# Side-chain changes in a nanobody modelled against a DUF4087 protein

The target is a DUF4087 domain-containing protein from Alphaproteobacteria.

Target sequence: MPGLSILFFLLASPLETRCGWLDNPSPANWWLTDRDGEWVLMLQGAHDRNGFIDAPWDTGAGDWVETNGSYGYGCGCFIGSVDPATGWATSVIRVQPLPLAQCRQDPALPPR

Starting nanobody, numbered sequentially along its chain: EVQLVESGGGLVQAGGSLRLSCVASGIAIDKLILAWYRQPPGNERDWVATIHRDETFYADSVKGRFTVSRDNAKNTLYLQMNSLEPEDTATYYCWDMRHDIWGQGTLVTVSS

Predicted starting complex, target first:
Amino acid sequence: MPGLSILFFLLASPLETRCGWLDNPSPANWWLTDRDGEWVLMLQGAHDRNGFIDAPWDTGAGDWVETNGSYGYGCGCFIGSVDPATGWATSVIRVQPLPLAQCRQDPALPPR
Amino acid sequence: EVQLVESGGGLVQAGGSLRLSCVASGIAIDKLILAWYRQPPGNERDWVATIHRDETFYADSVKGRFTVSRDNAKNTLYLQMNSLEPEDTATYYCWDMRHDIWGQGTLVTVSS
Repeated sequence: MPGLSILFFLLASPLETRCGWLDNPSPANWWLTDRDGEWVLMLQGAHDRNGFIDAPWDTGAGDWVETNGSYGYGCGCFIGSVDPATGWATSVIRVQPLPLAQCRQDPALPPR
Repeated sequence: EVQLVESGGGLVQAGGSLRLSCVASGIAIDKLILAWYRQPPGNERDWVATIHRDETFYADSVKGRFTVSRDNAKNTLYLQMNSLEPEDTATYYCWDMRHDIWGQGTLVTVSS
């Protein structure tokens, strides 16, 4: 009897918009904290794996809180995809800065 | 309250080895972004290594000599330092990047 082959379908992560605290506390370290968790955009020493380095940033009202020289945090969204098993964004198509109030008023986010 | 406490620093001769520990309390370390930084006397803090989930990243100056690891059962981050050089003399800090929590530091002195 021929063996039954189990074909594993790799499901592509859907593109989505995720919004929350956008952190850059030190060089080459970026992530976004939303209601579902923390999604790494970049870590120092890692190869570019998701396009964040070259992703366009929308112009507009975005505030930045400086906590370490020019490094710190703001509020924003990214359009892309994530992998909960690794905690990484797996694609980053665009970054959308937002006013701080949008994150500060969101009860699903940790306070800042 | 979340705390990080480093230990294991001391005086060691060039070519020697040392293992640093960073014990976390108040938070489980298994999903944190944790890093080792070092501050040489009279200088700024420099990145040494990062661990996120099952991935590790190292500064070029320490690749092949230093290894970061964690023991989730002991809630402890380690830095194994081999083939130490006088240029490795610094206060070593662990950092929980997501919560912006630093330990107090542990001094490593490498003598020739």

All structures and binding effects described here are predicted by computation, not measured.

## CDR3 at the target's P25 loop

The first design changes W to Y at position 95 of the binder, where the tryptophan rests against target P25 and S26. Relative to the starting nanobody, which serves as the reference, the change greatly weakens the predicted association and is not kept. The binder shifts: Y95 meets target W31, binder Y37 takes up target P25, and binder D100 comes near the like-charged target D23. The larger indole may be needed to hold the original orientation against this loop.

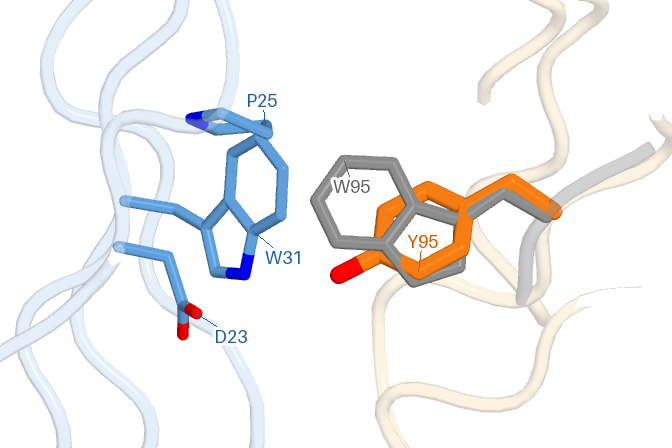
W to Y at position 95, with the old binder overlaid on the new pose, the old side chain gray, the new one orange, and target D23, P25 and W31 blue. These views use one predicted model apiece and draw its polar contacts as dashes; a bond that most other predictions lack is treated as absent in the text.

## CDR1 and CDR2 around target L43 and W88

The next design changes H to Y at position 52 in CDR2, where the histidine lies against target V40, L43 and G87. The change seems to help predicted binding, and this design becomes the reference. Tyrosine preserves those contacts and adds a hydrogen bond to the backbone of target G87. Its longer, hydroxyl-bearing ring probably suits a patch where nonpolar side chains adjoin accessible backbone.

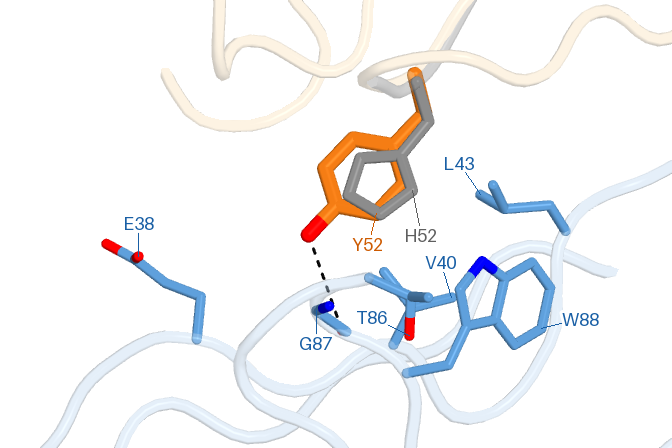
H to Y at position 52, with target V40, L43 and G87.

In CDR1, I33 touches target W31 and L43. Substituting I to F at position 33 sharply reduces predicted affinity, so isoleucine stays. Phenylalanine reaches the same residues, but binder R98 loses its packing against target E38. The rigid ring may crowd this part of the interface, although the contacts alone do not explain so large a loss.

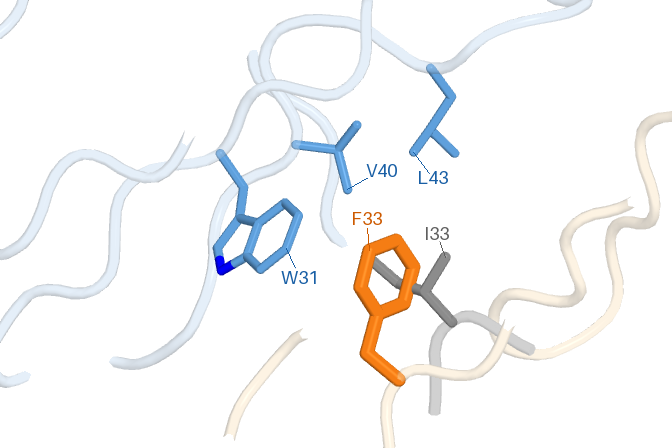
I to F at position 33, with target W31, V40 and L43.

Changing Y to V at position 52 replaces the ring that contacts target V40, L43 and G87 and bonds to the G87 backbone. What this produces is much weaker predicted binding, and the reference stands. The model cannot place the variant reliably, so no new contacts can be assigned. A short, branched side chain probably cannot cover the surface that a ring does.

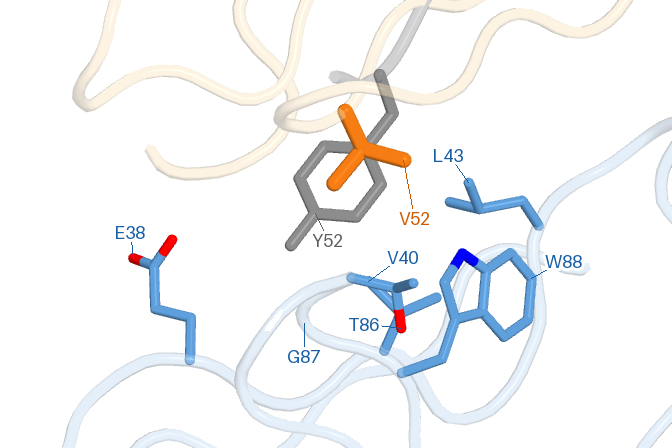
Y to V at position 52, with target V40, L43 and G87.

Another design changes Y to S at position 52, putting a small hydroxyl-bearing residue where tyrosine meets target V40, L43 and G87. With serine in place, the target is expected to find the binder a far looser partner, and tyrosine is retained. Serine only grazes target L43, while binder I33 parts from target W31 and binder F57 from target L43. A hydroxyl apparently offers little without the ring, which may also support neighboring contacts.

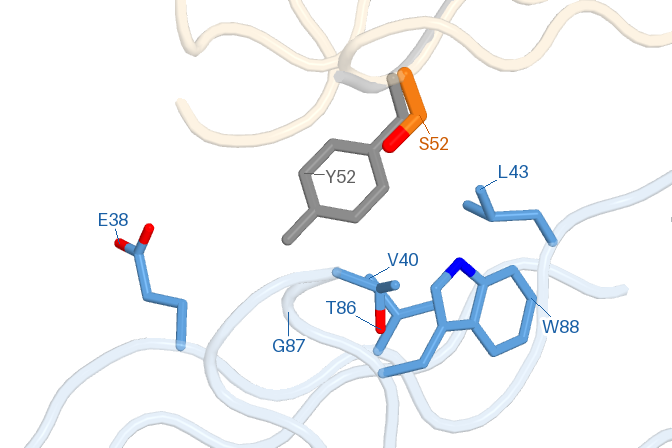
Y to S at position 52, with target V40, L43 and G87.

Also in CDR2, E55 forms a salt bridge with target R49 and a hydrogen bond to target W88. Relative to the reference, E to L at position 55 greatly weakens the modelled association and is dropped. No dependable pose emerges. Leucine can neither pair with a positive charge nor accept a hydrogen bond through its side chain, which likely accounts for the loss.

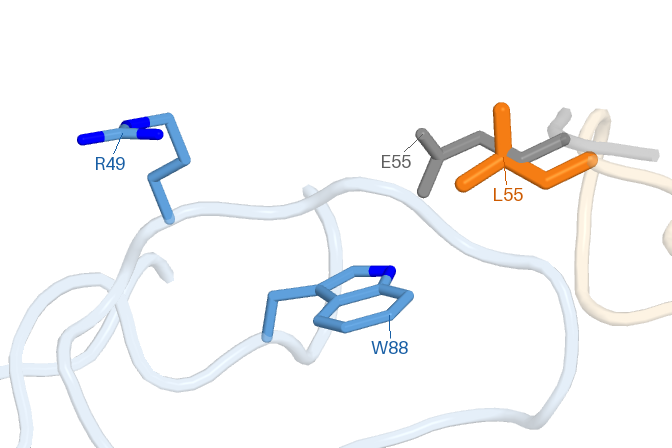
E to L at position 55, with target R49 and W88.

## CDR3 near target W31 and CDR2 near target T86

In CDR3, M97 sits against target N29 and W31. The change of M to R at position 97 seems to hurt predicted binding badly, so methionine remains. The variant's position on the target is uncertain. Arginine is long and flexible like methionine, but its charged end is probably costly to bury at this site.

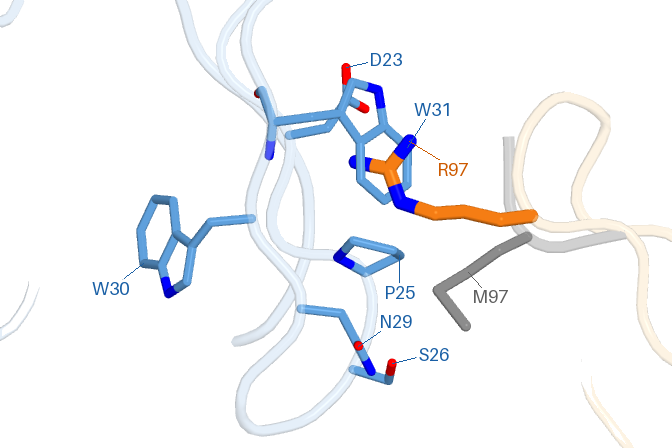
M to R at position 97, overlaid on the earlier design's pose, with target N29 and W31.

In the reference, R53 of CDR2 leans on target T86. The substitution of R to E at position 53 is roughly neutral for predicted affinity and is not adopted. Glutamate also contacts T86, while binder Y52 leaves target G87 and bonds to the backbone of target T86 instead. Tolerance of a charge reversal suggests that charge matters little at position 53.

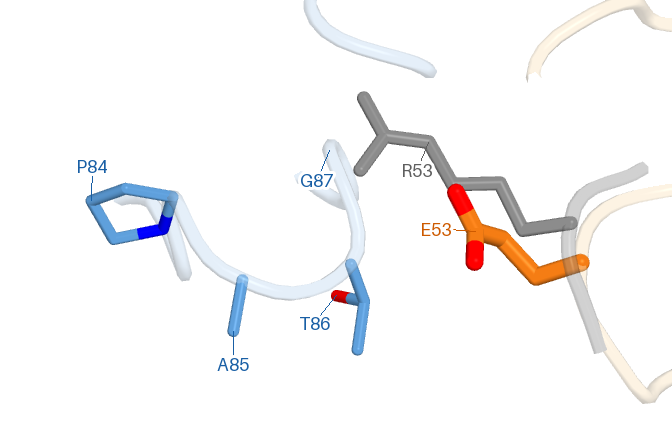
R to E at position 53, with target A85, T86 and G87.

Changing R to A at position 98 shortens a CDR3 side chain that lies against target W31 and E38 and forms a salt bridge with the latter. What results is essentially unaltered predicted binding, and the reference is unchanged. Alanine still touches both residues, though the salt bridge is gone and binder I33 loses target L43. The ion pair apparently contributes little, perhaps because it barely repays the cost of displacing water from the charges.

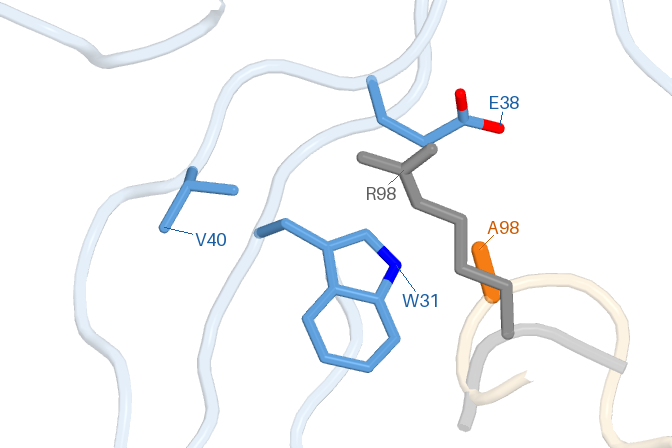
R to A at position 98, with target W31, E38 and V40.

The following design changes R to K at position 98, offering a different positive group where arginine contacts target W31 and pairs with target E38. If lysine is built in, the target is predicted to find the binder much the same partner, so the change is not carried forward. Lysine reproduces both the packing and the salt bridge. Together with alanine, it suggests that neither the form nor the presence of this charge is important.

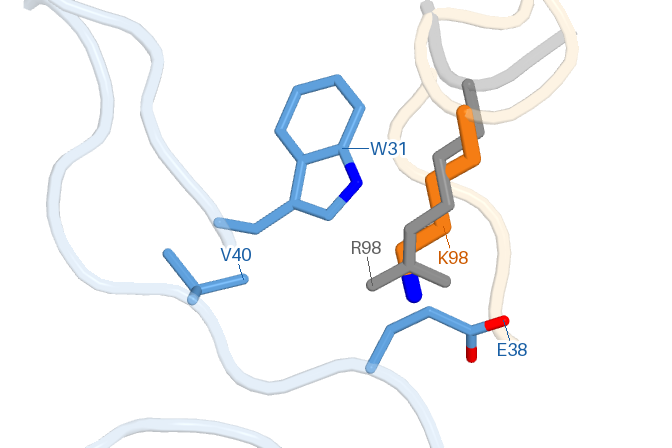
R to K at position 98, with target W31, E38 and V40.

## CDR2 beside target V40 and W88

A change of Y to I at position 52 sets an aliphatic residue where the ring covers target V40, L43 and G87. Relative to the reference, it severely weakens the computed association and is discarded. As with valine, the model finds no trustworthy arrangement. Hydrophobicity alone appears insufficient, pointing to a need for a flat ring.

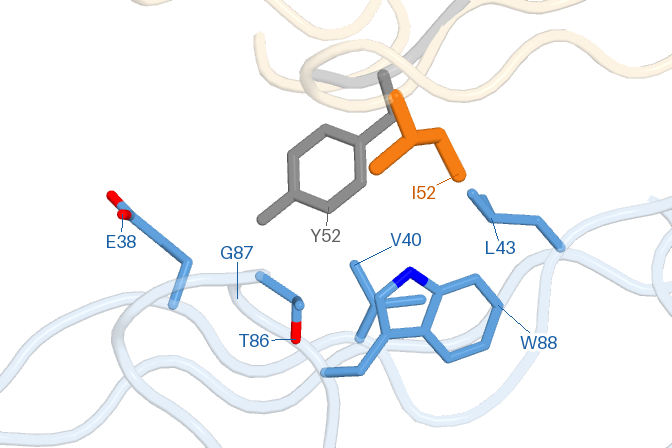
Y to I at position 52, overlaid on the earlier design's pose, with target V40, L43 and G87.

The next design changes E to Y at position 55, replacing the carboxylate that engages target R49 and W88. The change seems to hurt greatly in the prediction, and glutamate is kept. Tyrosine and binder F57 both come to rest on target W88, but the salt bridge and hydrogen bond disappear. As the leucine design also suggests, nonpolar surface is probably a poor exchange for these polar interactions.

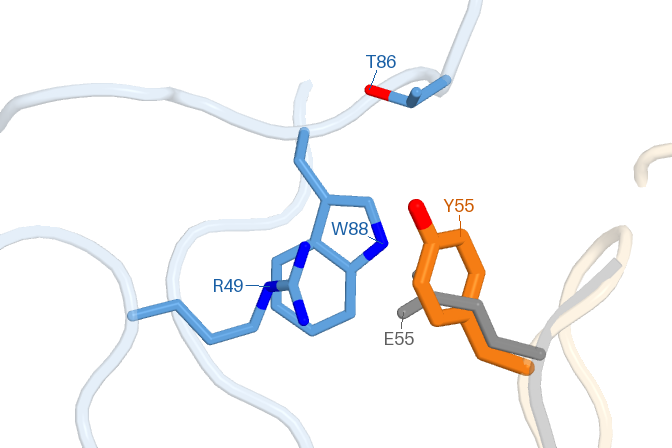
E to Y at position 55, with target R49, T86 and W88.

Changing Y to K at position 52 introduces a flexible, charged chain where tyrosine contacts target V40, L43 and G87. The substitution strongly reduces predicted affinity and is set aside. The modelled complex is too uncertain to interpret. Lysine lacks a ring, and its charge is likely unwelcome beside the target's valine and leucine.

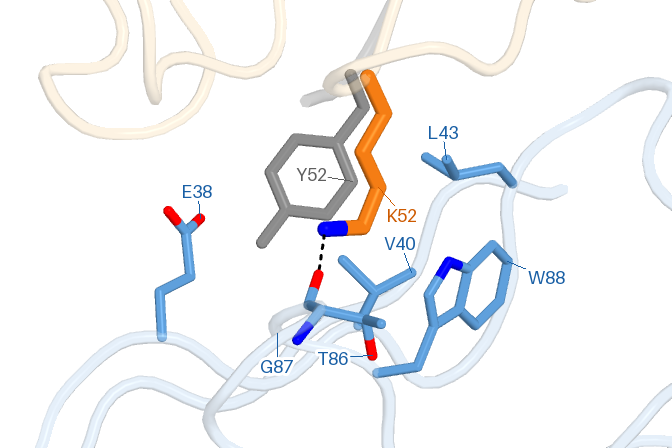
Y to K at position 52, with target V40, L43 and G87.

## Packing around target W31 and L43

A change of M to V at position 97 shortens the CDR3 residue that meets target N29 and W31. What it produces is weaker predicted binding, a milder loss than with arginine, and methionine stays. Valine keeps both contacts, and binder Y37 gains a hydrogen bond to target Q44. However, binder I33, F57 and W95 lose target W31, L43 and P25, respectively. Methionine's unbranched, uncharged chain may let the surrounding residues settle more fully.

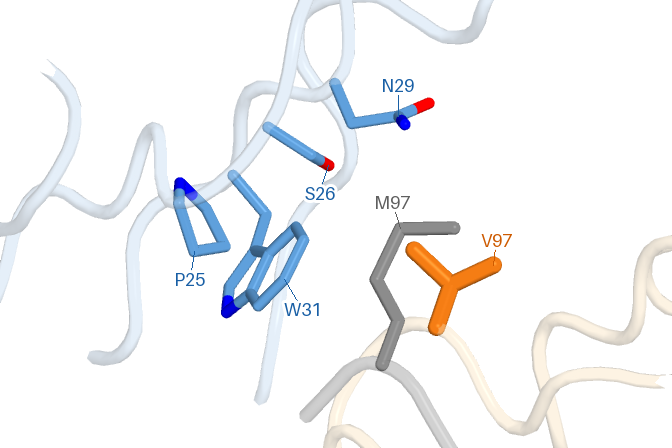
M to V at position 97, with target P25, N29 and W31.

In CDR2, F57 spans target L43, G45 and A46. If F to I at position 57 is introduced, the target is expected to find the binder a looser partner, so phenylalanine is retained. Isoleucine reaches only A46. Other contacts rearrange: binder Y37 and R53 gain hydrogen bonds, but binder Y52 loses its bond to target G87 and binder W47 parts from target Q44. The broad phenyl ring probably covers this target loop better than a branched chain can.

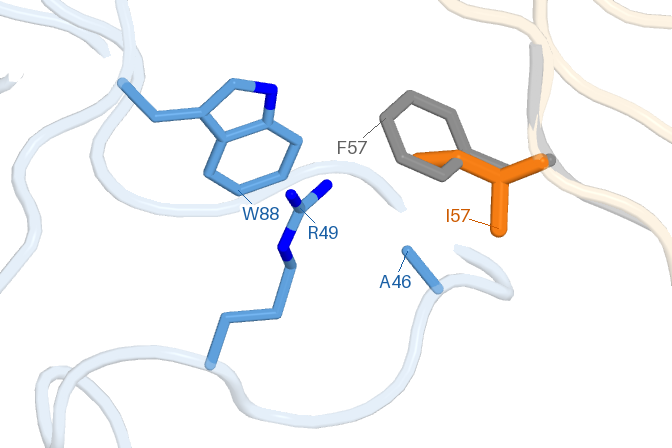
F to I at position 57, with the old binder overlaid on the new pose, and target A46, R49 and W88.

Changing Y to Q at position 52 places an amide where tyrosine touches target V40, L43 and G87 and bonds to the G87 backbone. Relative to the reference, this greatly weakens the predicted association, and tyrosine remains. Glutamine still touches V40 and L43 and hydrogen-bonds to target W88 and the backbone of target T86. It loses G87, however, and binder I33 loses target L43. The new hydrogen bonds apparently cannot replace the shape and rigidity of an aromatic ring.

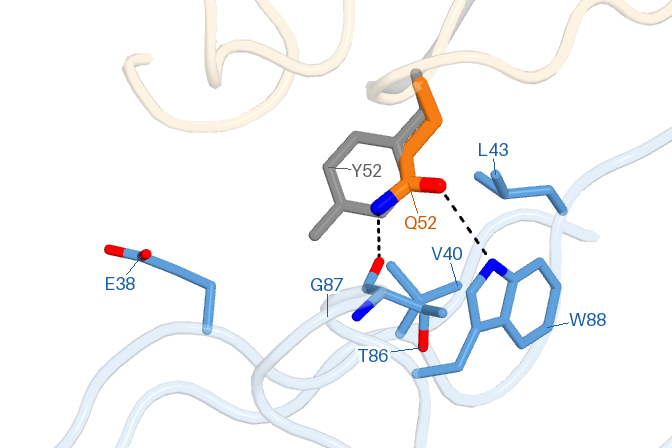
Y to Q at position 52, with target V40, L43, T86, G87 and W88.

A change of R to F at position 98 puts a ring where arginine lies against target W31 and forms a salt bridge with target E38. The change seems to help predicted binding, and this design becomes the reference. Phenylalanine contacts both W31 and E38 without the salt bridge. Since alanine also removes the charge yet brings no gain, the benefit likely comes from the added aromatic surface beside target W31.

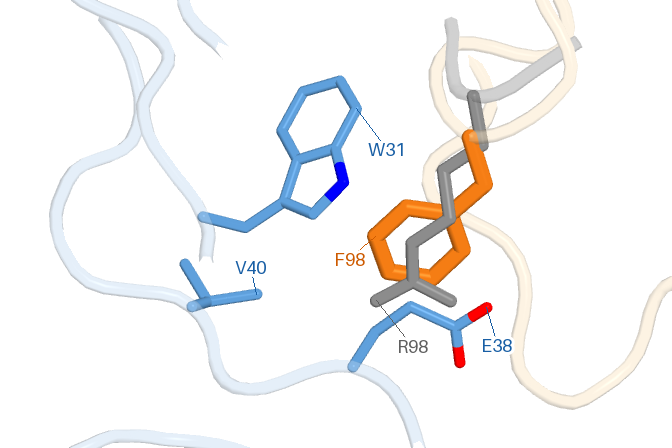
R to F at position 98, with target W31, E38 and V40.

## The interface as a whole

The best design carries H to Y at position 52 and R to F at position 98. It is predicted to bind far better than the starting nanobody, and its interface is modelled with confidence.

Final sequence: EVQLVESGGGLVQAGGSLRLSCVASGIAIDKLILAWYRQPPGNERDWVATIYRDETFYADSVKGRFTVSRDNAKNTLYLQMNSLEPEDTATYYCWDMFHDIWGQGTLVTVSS

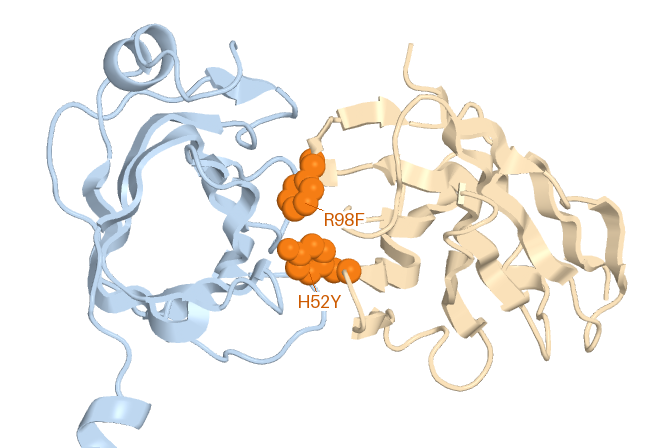
The final complex, with the target pale blue, the binder pale orange, and the changed side chains Y52 and F98 as orange spheres.

The predictions favor a binder that lays aromatic side chains across this target. In CDR2, position 52 does best with tyrosine, which in the final model covers target V40, L43, G87 and W88 and bonds to the G87 backbone. Histidine is less effective, and every non-aromatic residue tried falls far below tyrosine. Phenylalanine is preferred at position 57, over target L43, G45 and A46, and tryptophan at position 95, against target P25 and S26. Around target W31, the favored binder residues are isoleucine at 33, flexible methionine at 97 and phenylalanine at 98. Binder W47, in the framework, contacts target Q44 and G45, but its importance is untested.

The charged positions differ in predicted value. Position 55 favors glutamate, which engages both target R49 and W88, whereas position 53 tolerates charge reversal and the salt bridge at position 98 is dispensable. The predictions argue against removing the ring at 52 or 57, shrinking it at 95, adding one at 33, giving up the carboxylate at 55, or placing a positively charged or short branched residue at 97.